Design review: a three-helix-style minibinder against an Asgard-group sulfur carrier protein

H90 is the residue to look at first on this target. It sits in the tail, two residues from the end of the chain, and it offers an aromatic, polar side chain next to a greasy run formed by L86, P87, L88 and V89. The target is the molybdopterin synthase sulfur carrier subunit from the Asgard group, a small protein whose C-terminal glycine pair carries sulfur for molybdenum cofactor synthesis. Around the tail, the site also offers M59 and L84 as further hydrophobic ground, R8 as a positive charge, and E6, E64 and D66 as negative ones.

Target sequence: MTIKIEFRGPLESHGIQTTYHVDVQTRRRVRDVLDGLLQQNGGLEEIFSNLRTIEQNTMILLNEKDVTLFDGLDTKIEDGDNLLVLPLVHGG

The binder is a 63-residue helical minibinder. In the starting design, L34, L35 and M38 on helix 3 lie against the target's L88, with L35 also reaching M59. F22 and V26 cover M59 too, and P27 rests against D66 and L69. K31 hydrogen-bonds to the backbone of E55 and T58. On helix 4, D52 pairs with R8, while R56 forms salt bridges with E6 and E64 despite lying close to the like charge of R8.

Starting design: MTENERILQLLSPEFREKFIRFLKGVPDPNKIQLLINMIAADAEEFEREAEDVVDRVLRAAAQ

Predicted starting complex, target first:
Amino acid sequence: MTIKIEFRGPLESHGIQTTYHVDVQTRRRVRDVLDGLLQQNGGLEEIFSNLRTIEQNTMILLNEKDVTLFDGLDTKIEDGDNLLVLPLVHGG
Amino acid sequence: MTENERILQLLSPEFREKFIRFLKGVPDPNKIQLLINMIAADAEEFEREAEDVVDRVLRAAAQ
Repeated sequence: MTIKIEFRGPLESHGIQTTYHVDVQTRRRVRDVLDGLLQQNGGLEEIFSNLRTIEQNTMILLNEKDVTLFDGLDTKIEDGDNLLVLPLVHGG
Repeated sequence: MTENERILQLLSPEFREKFIRFLKGVPDPNKIQLLINMIAADAEEFEREAEDVVDRVLRAAAQ
């Protein structure tokens, strides 16, 4: 199962790759996919910290719809899904 | 006019109209306020970075 993950915001100015295509062999929750990418990418981990911070301070769109319309981070993903992650962090 | 409405006036008119429609699809009022705070900090940067996301969400909602 392959999904596309896009990170938006000021990530390109930090030299961080913003688009990922992830091969996921089992049905997974949004949290599982994000947690895996954070563990594999220290630059993303520094910006997004952890899943609790993500849940509170980030907009996450599954196929252009806010995951809070479904089961939030527990929403199951399917083959060909697109996940967009937008930090809503303050500049100060 | 509320302070948030005043902050929205910092956006270009075309994008502002789209962004207001986009906000109707955002269920969490705390996240709506965080988005508006980003506009207050730098409206031109926000518009530049967010316009594609807003367009994609609105196109998907029209399906």

All structures and effects here are computed, from models and interface scoring; none has been measured at the bench. Each mutant is compared with the current lead, which at first is the starting design.

The first mutant carries V57P, on helix 4. Note re V57P: it is predicted to weaken affinity for the target severely. In the lead, V57 sits only loosely near the target's L61 and E64, so little direct contact is at stake. The mutant has no reliably modelled pose, so its new contacts cannot be read. Proline is a poor fit inside a helix, and the likely cause is damage to helix 4 itself. The current lead stays as it is.

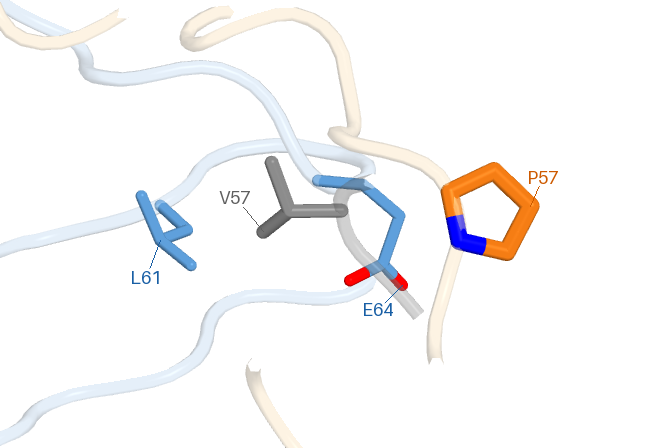
V57P laid onto the earlier design's pose, with the old side chain in gray, the new one in orange and the target's L61 and E64 in blue. Throughout, dashed lines are the polar contacts of just the one model drawn; a bond that most other predictions lack is treated as absent in the text.

The next mutant combines L35M on helix 3 with E49V on helix 4. From what the model says, L35M with E49V likely enhances binding, by a plain margin. Yet the contacts hardly move: M35 covers the target's M59 and L88 just as L35 did, and V49 still rests against G9 as E49 did. The contacts therefore don't explain the gain, and the pair cannot be split on this evidence. Both mutations go into the current lead.

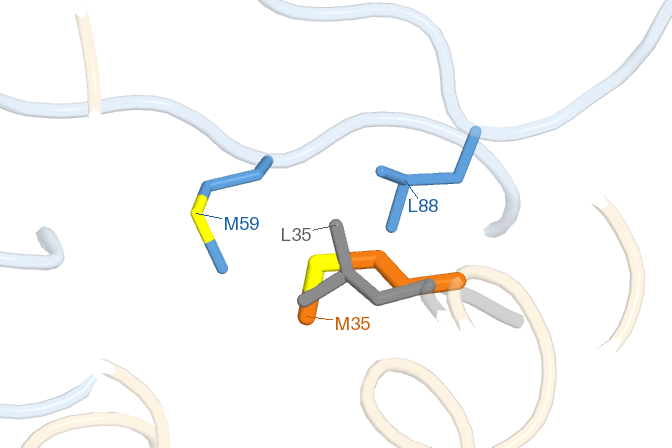
L35M beside the target's M59 and L88.

A50F and A60S come next, both on helix 4. The way I see it, A50F with A60S is a predicted gain for binding, again a plain one. A50 has no steady contact with the target, whereas F50 lies against L86 and L88. S60 stays against E64, as A60 did, and the unchanged V57 now touches E64 as well. A large aromatic side chain covering two leucines is a plausible source of the gain, though A60S came along and its share is unknown. This mutant becomes the current lead.

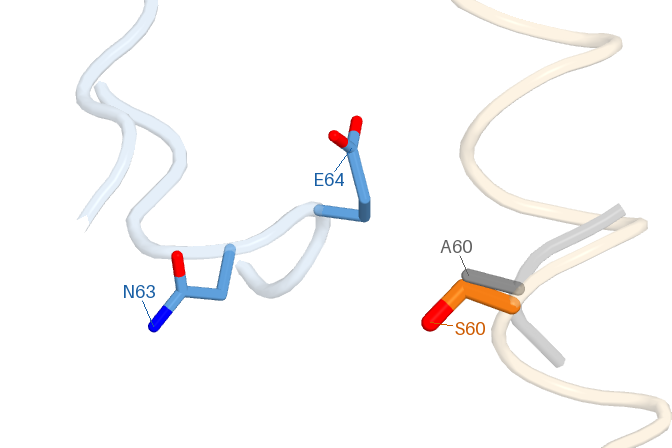
A60S beside the target's N63 and E64.

The following mutant pairs K31R on helix 3 with F50Y on helix 4. In comparison to the current lead, the binder carrying K31R and F50Y shows a large predicted loss of affinity for the target. On paper it gains polar contacts. R31 keeps the hydrogen bonds to the backbone of E55 and T58 and its place against L88, and adds a salt bridge with D66. Y50 stays on L86 and hydrogen-bonds to the backbone of P87, but leaves L88. Elsewhere V53 reaches L86, and R56 no longer lies against E64, though its salt bridges remain. One possible reason for the drop is that tyrosine brings a polar hydroxyl to a greasy patch, but the contacts don't settle it. The current lead is kept.

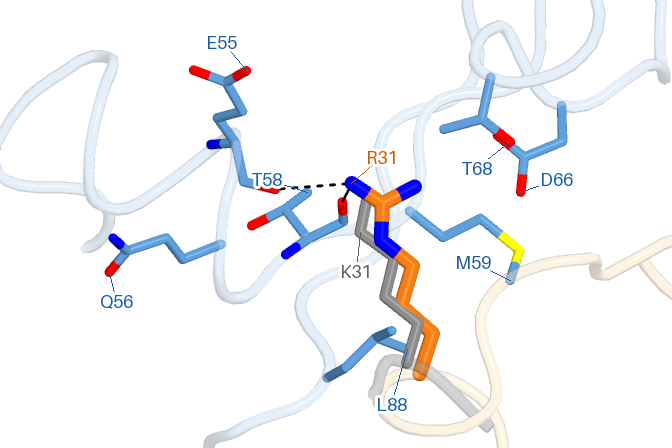
K31R among the target's E55, Q56, T58, M59, D66, T68 and L88.

L34Y and M35T then change two neighbors on helix 3. Benchmarked against the current lead, the L34Y and M35T variant ranks lower for predicted binding. Y34 holds on to L88 and adds N57. T35 also keeps L88 but gives up M59. On helix 4, V53 gains a contact with R8 while R56 loses its packing against E64. Threonine is smaller and more polar than methionine, so thinner cover over M59 may be part of the cost; L34Y may contribute too. Neither mutation is carried forward.

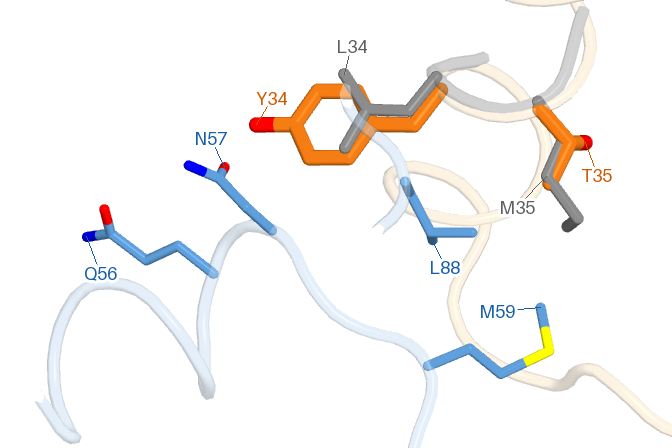
L34Y and M35T beside the target's Q56, N57, M59 and L88.

L10R, on helix 1, is tried with V49E, on helix 4. The L10R and V49E change is predicted to be neutral for binding. Position 10 has no steady contact with the target before or after. V49 lies against G9 in the lead, while E49 leaves it and sits loosely near R8. The nearby opposite charge may offset the lost contact. Since glutamate is the starting residue here, its return at so little cost hints that E49V was not the main source of the earlier gain, although the background has changed and L10R is also present. The current lead is unchanged.

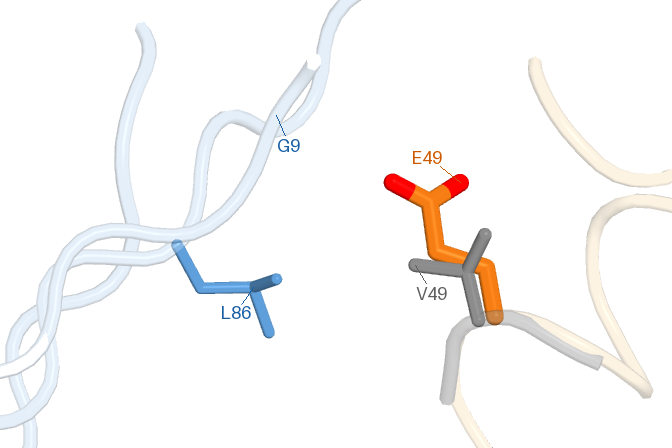
V49E beside the target's G9 and L86.

The next mutant has P27H, in the loop before helix 3, and V49T, on helix 4. Note re P27H with V49T: the pair is predicted to weaken affinity for the target. P27 touches D66, T68 and L69 in the lead, and H27 keeps only L69. T49 remains against G9, but V57 loses E64. Less contact around the loop is a reasonable suspect, but threonine is also more polar than valine, and the two effects cannot be separated. The current lead stays.

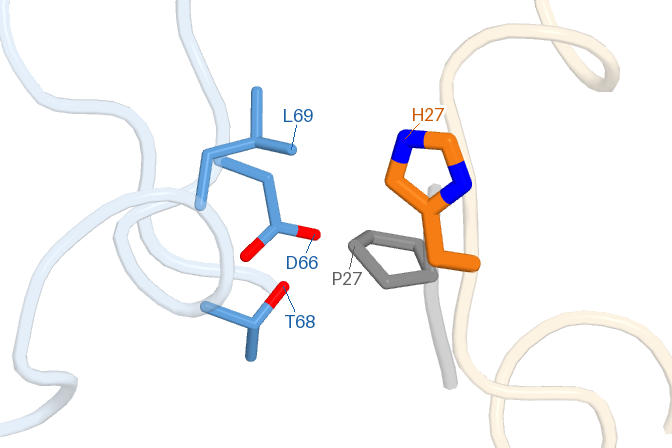
P27H beside the target's D66, T68 and L69.

M38Y and A41E now change the part of helix 3 nearest the target's tail. From what the model says, M38Y with A41E likely enhances binding, by a plain margin. M38 touches only L88, while Y38 spreads across L88, V89 and H90. A41 has no steady contact, and E41 lies against H90. The neighborhood follows: D42 also meets H90, E45 hydrogen-bonds to it, and V53 reaches L86. Tyrosine's broad aromatic face probably suits this mixed greasy and polar tail, but A41E may share the credit. Both mutations enter the current lead.

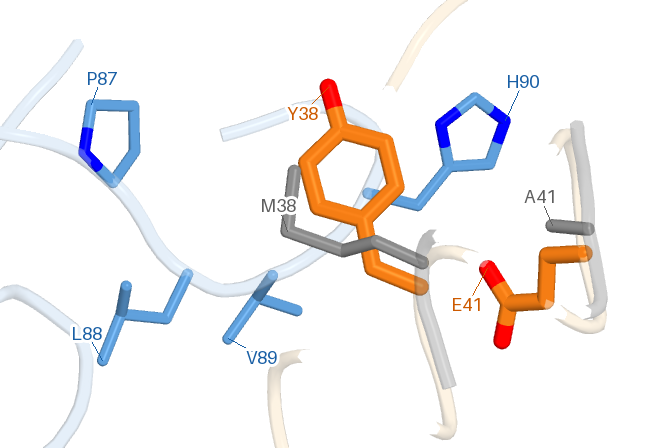
M38Y and A41E beside the target's P87, L88, V89 and H90.

L34R on helix 3 is paired with V57Y on helix 4. The way I see it, L34R with V57Y is a predicted loss for binding. L34 covers L88 and V89; R34 keeps L88, drops V89, and hydrogen-bonds to N57 and to the backbone of Q56. Y57 is left with only a loose brush against E64. K31 trades its backbone hydrogen bonds to E55 and T58 for a salt bridge with D66 and contact with M59, while Y38 moves from L88 to P87. A likely factor is that a charged side chain is a poor replacement for leucine against hydrophobic residues. The current lead remains.

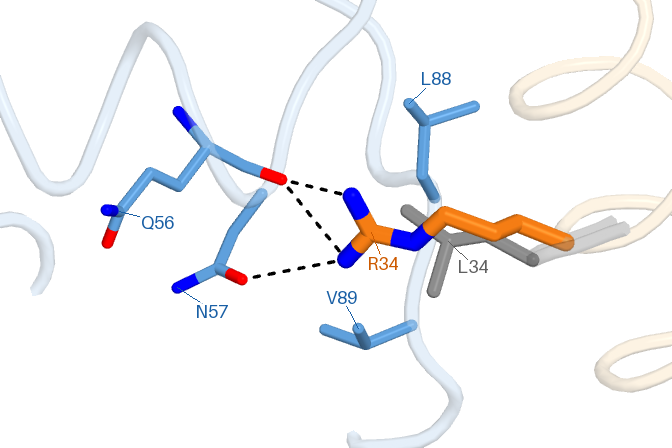
L34R beside the target's Q56, N57, L88 and V89.

L34I and Y38F make a gentler pair on helix 3. In comparison to the current lead, the binder carrying L34I and Y38F shows a predicted loss of affinity for the target. I34 keeps both of its predecessor's partners, L88 and V89. F38 stays with V89 and H90 but leaves L88. E45 loses its hydrogen bond to H90, and V57 loses E64. Phenylalanine keeps the aromatic ring but lacks tyrosine's hydroxyl, which may matter beside a partly polar tail; L34I is not cleared either. Neither mutation is kept.

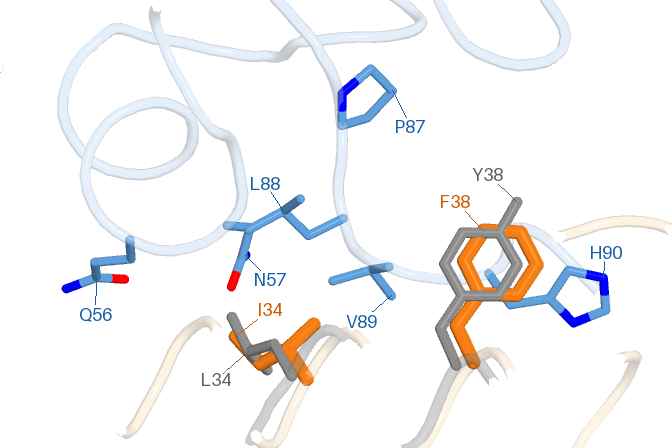
L34I and Y38F beside the target's Q56, N57, P87, L88, V89 and H90.

K31H on helix 3 is combined with D52W on helix 4. Benchmarked against the current lead, the K31H and D52W variant ranks about equally for predicted binding. H31 keeps the hydrogen bond to the backbone of E55 and the contact with L88, but loses the bond to T58. W52 gives up the salt bridge with R8 and lies against R8 and L84 instead. L34 gains N57, Y38 loses L88, D42 loses H90, and R56 is no longer crowded by R8. Tryptophan's large surface may make up for the lost charge pair. The current lead is not replaced.

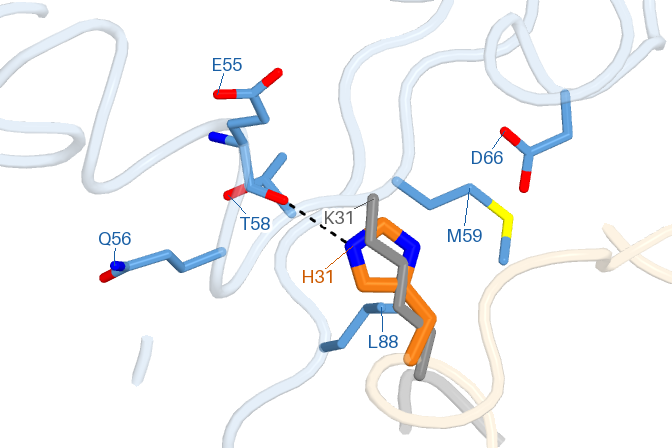
K31H among the target's E55, Q56, T58, M59, D66 and L88.

Y38T on helix 3 and R56Y on helix 4 are tested together. The Y38T and R56Y change is predicted to hurt binding badly. In the lead, Y38 covers L88, V89 and H90, and R56 forms salt bridges with E6 and E64. The model gives no dependable pose for the mutant, so the replacements' contacts are unknown. The pair removes an aromatic ring at one end and a positive charge facing two acids at the other, and either loss could be to blame. The current lead holds.

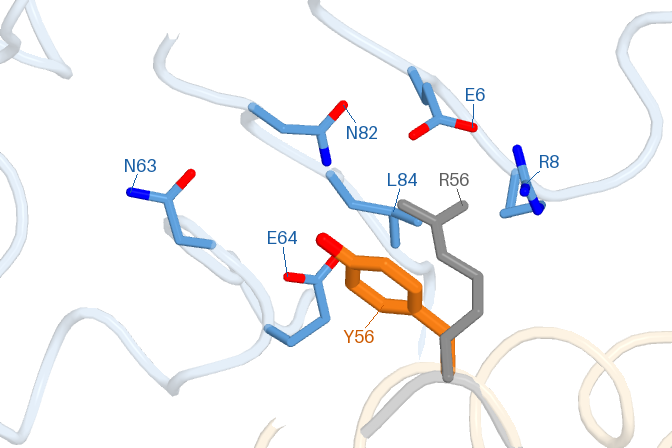
R56Y laid onto the earlier design's pose, beside the target's E6, R8, N63, E64, N82 and L84.

E45Q is a single mutation on helix 4. Note re E45Q: it is predicted to leave affinity for the target about as it is. E45 hydrogen-bonds to H90, and Q45 only grazes it. Losing both the charge and that bond costs little, which suggests the bond adds little here. The current lead stays E45.

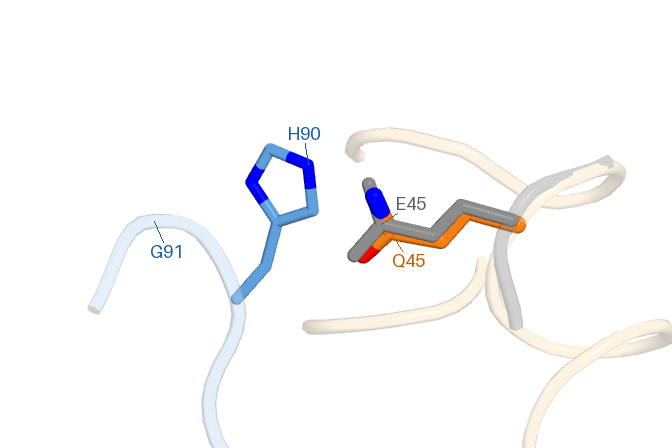
E45Q beside the target's H90 and G91.

P27N, in the loop, is also tested alone. From what the model says, P27N likely has almost no effect on binding. P27 touches D66 and L69; N27 has no steady partner. M35 also loses M59, and V57 loses E64. That so much contact can go without a clear penalty is not explained by the contacts, but it suggests the proline is not essential. The current lead keeps P27.

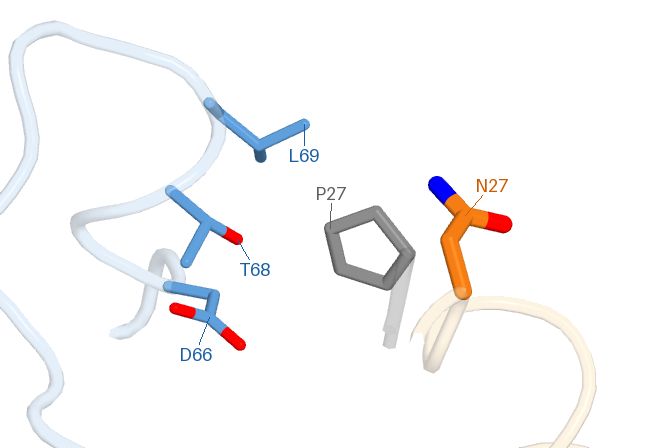
P27N beside the target's D66, T68 and L69.

E45I returns to position 45 with a hydrophobic side chain. The way I see it, E45I is close to a non-event for predicted binding. The hydrogen bond to H90 gives way to a loose contact, and D42 also lets go of H90. Charged, polar and greasy side chains thus score much alike here, as expected of a peripheral position. The current lead is unchanged.

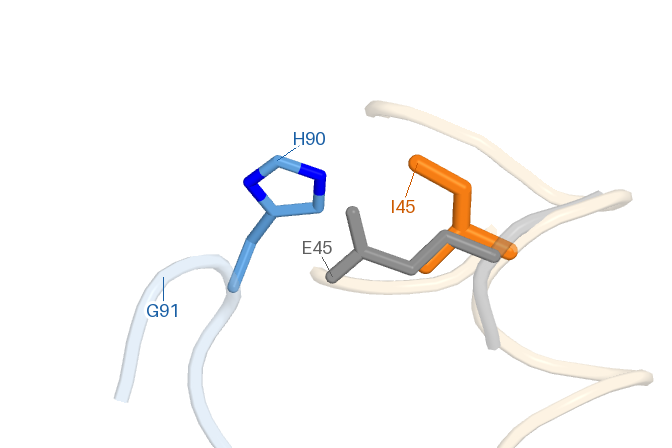
E45I beside the target's H90 and G91.

M35F on helix 3 comes with S60N on helix 4. In comparison to the current lead, the binder carrying M35F and S60N shows a large predicted loss of affinity for the target. The direct contacts survive: F35 still meets M59 and L88, and N60 still meets E64. V53 gains R8, while F50 loses L88 and V57 loses E64. Phenylalanine is bulkier and stiffer than methionine and may fit less well, but S60N could also contribute. Both mutations are dropped.

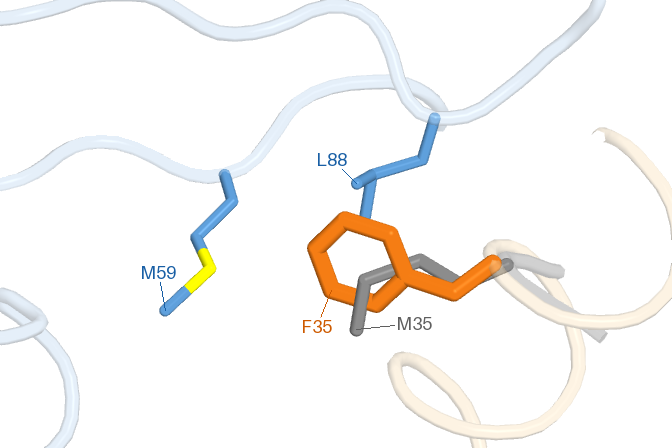
M35F beside the target's M59 and L88.

V53A is a single mutation on helix 4. Benchmarked against the current lead, the V53A variant ranks higher for predicted binding, by a plain margin. V53 touches L84 and L86; A53 keeps only L86. Around it, Y38 adds P87 and V49 lies against R8 and G9, while F50 leaves L88. The smaller side chain may let its neighbors settle better against the target. With no other mutation present, the predicted gain belongs to V53A, and it joins the current lead.

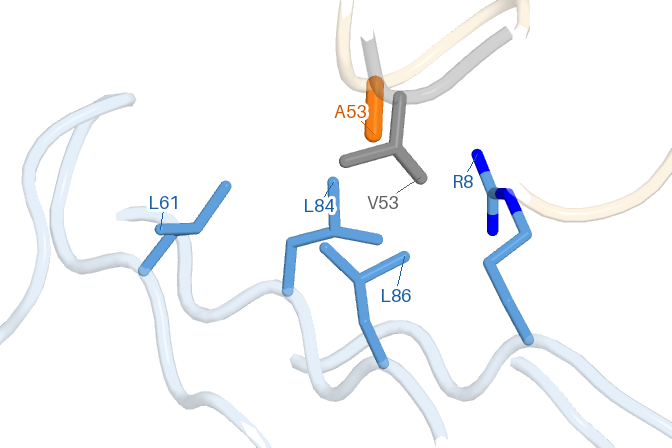
V53A beside the target's R8, L61, L84 and L86.

Y38Q tests position 38 alone. The Y38Q change is predicted to hurt binding badly. Y38 spans P87, L88, V89 and H90. Q38 keeps L88 and hydrogen-bonds to its backbone, but loses the other three. L34 gains V89 and F50 gains L88, while D42 leaves H90 and both V49 and F50 leave P87. The new hydrogen bond apparently does not repay the lost aromatic surface. The current lead keeps Y38.

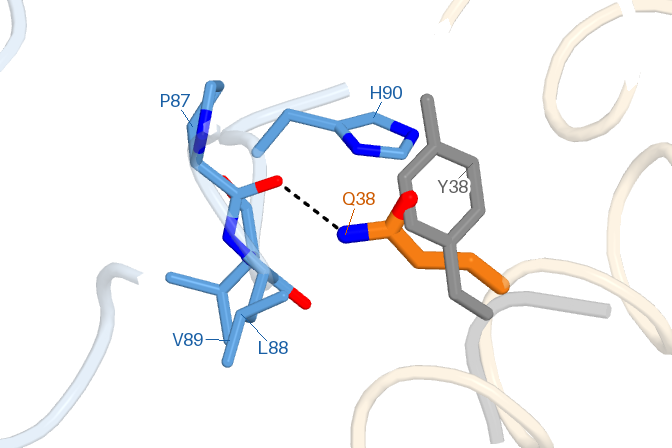
Y38Q beside the target's P87, L88, V89 and H90.

The last mutant joins Y38H on helix 3 with R56F on helix 4. Note re Y38H with R56F: the pair is predicted to weaken affinity for the target severely. H38 keeps L88, V89 and H90, loses P87, and hydrogen-bonds to the backbone of L88. F56 swaps the salt bridges with E6 and E64 for contact with L61, E64 and L84. L34 gains V89, F50 gains L88, and V49 makes a hydrogen bond to R8 through its own backbone. Against that, V26 leaves M59 and P27 leaves D66 and L69. Losing the positive charge that faces two acids is a likely part of the cost, though Y38H cannot be excluded. The current lead stands.

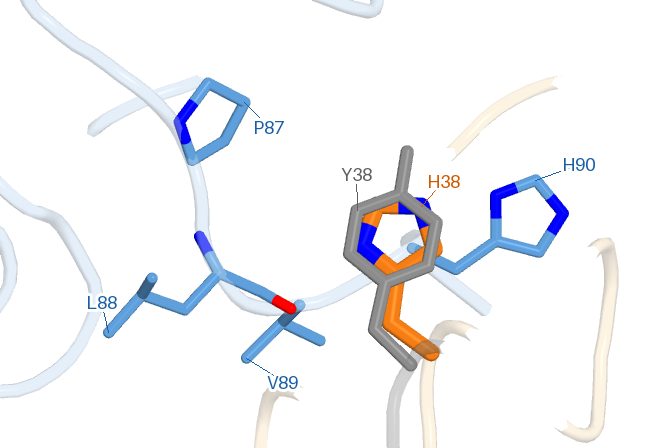
Y38H beside the target's P87, L88, V89 and H90.

The best design overall is therefore the one completed by V53A. It differs from the starting design by L35M, M38Y, A41E, E49V, A50F, V53A and A60S, and it is predicted to bind far better than that start.

Final design: MTENERILQLLSPEFREKFIRFLKGVPDPNKIQLMINYIAEDAEEFERVFEDAVDRVLRSAAQ

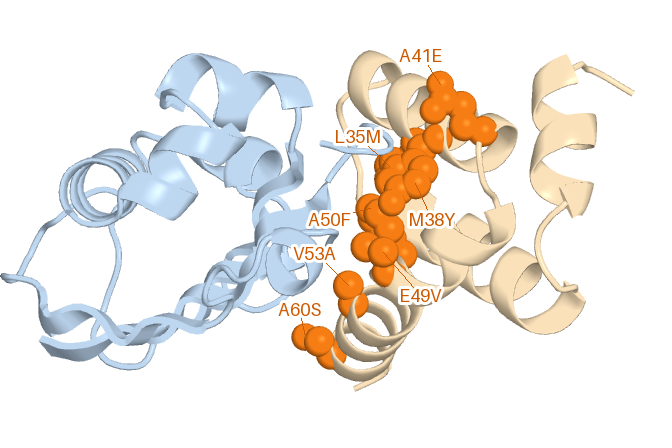
The whole final complex, with the target in pale blue, the binder in pale orange, and the side chains that differ from the start as orange spheres.

What this target wants from a binder, as far as the predictions go, is a broad aromatic side chain over its tail. Y38 is the clearest case: glutamine alone is costly there, and phenylalanine, threonine and histidine all appear in weaker mutants, though each with a partner. The predictions also favor a flexible hydrophobic side chain at 35, where methionine serves M59 and L88 and both threonine and phenylalanine appear in losing pairs. Leucine at 34 is the safe choice, since tyrosine, arginine and isoleucine all came with losses, none of them isolated. At 50, phenylalanine over L86 is favored over alanine or tyrosine, with the same caution.

On helix 4, a small side chain at 53 is favored on its own evidence. An arginine at 56, facing E6 and E64, looks worth keeping, but both replacements were tried alongside changes to Y38, so its own value is unproven. Some positions look forgiving: 45 accepts very different side chains, P27 can become asparagine, and K31H with D52W costs little as a pair, so even the salt bridge with R8 seems replaceable. The thing to avoid most clearly is proline at 57 within helix 4. It is also unwise to count new polar contacts as progress in themselves: several mutants gain hydrogen bonds or a salt bridge and are still predicted to bind less well.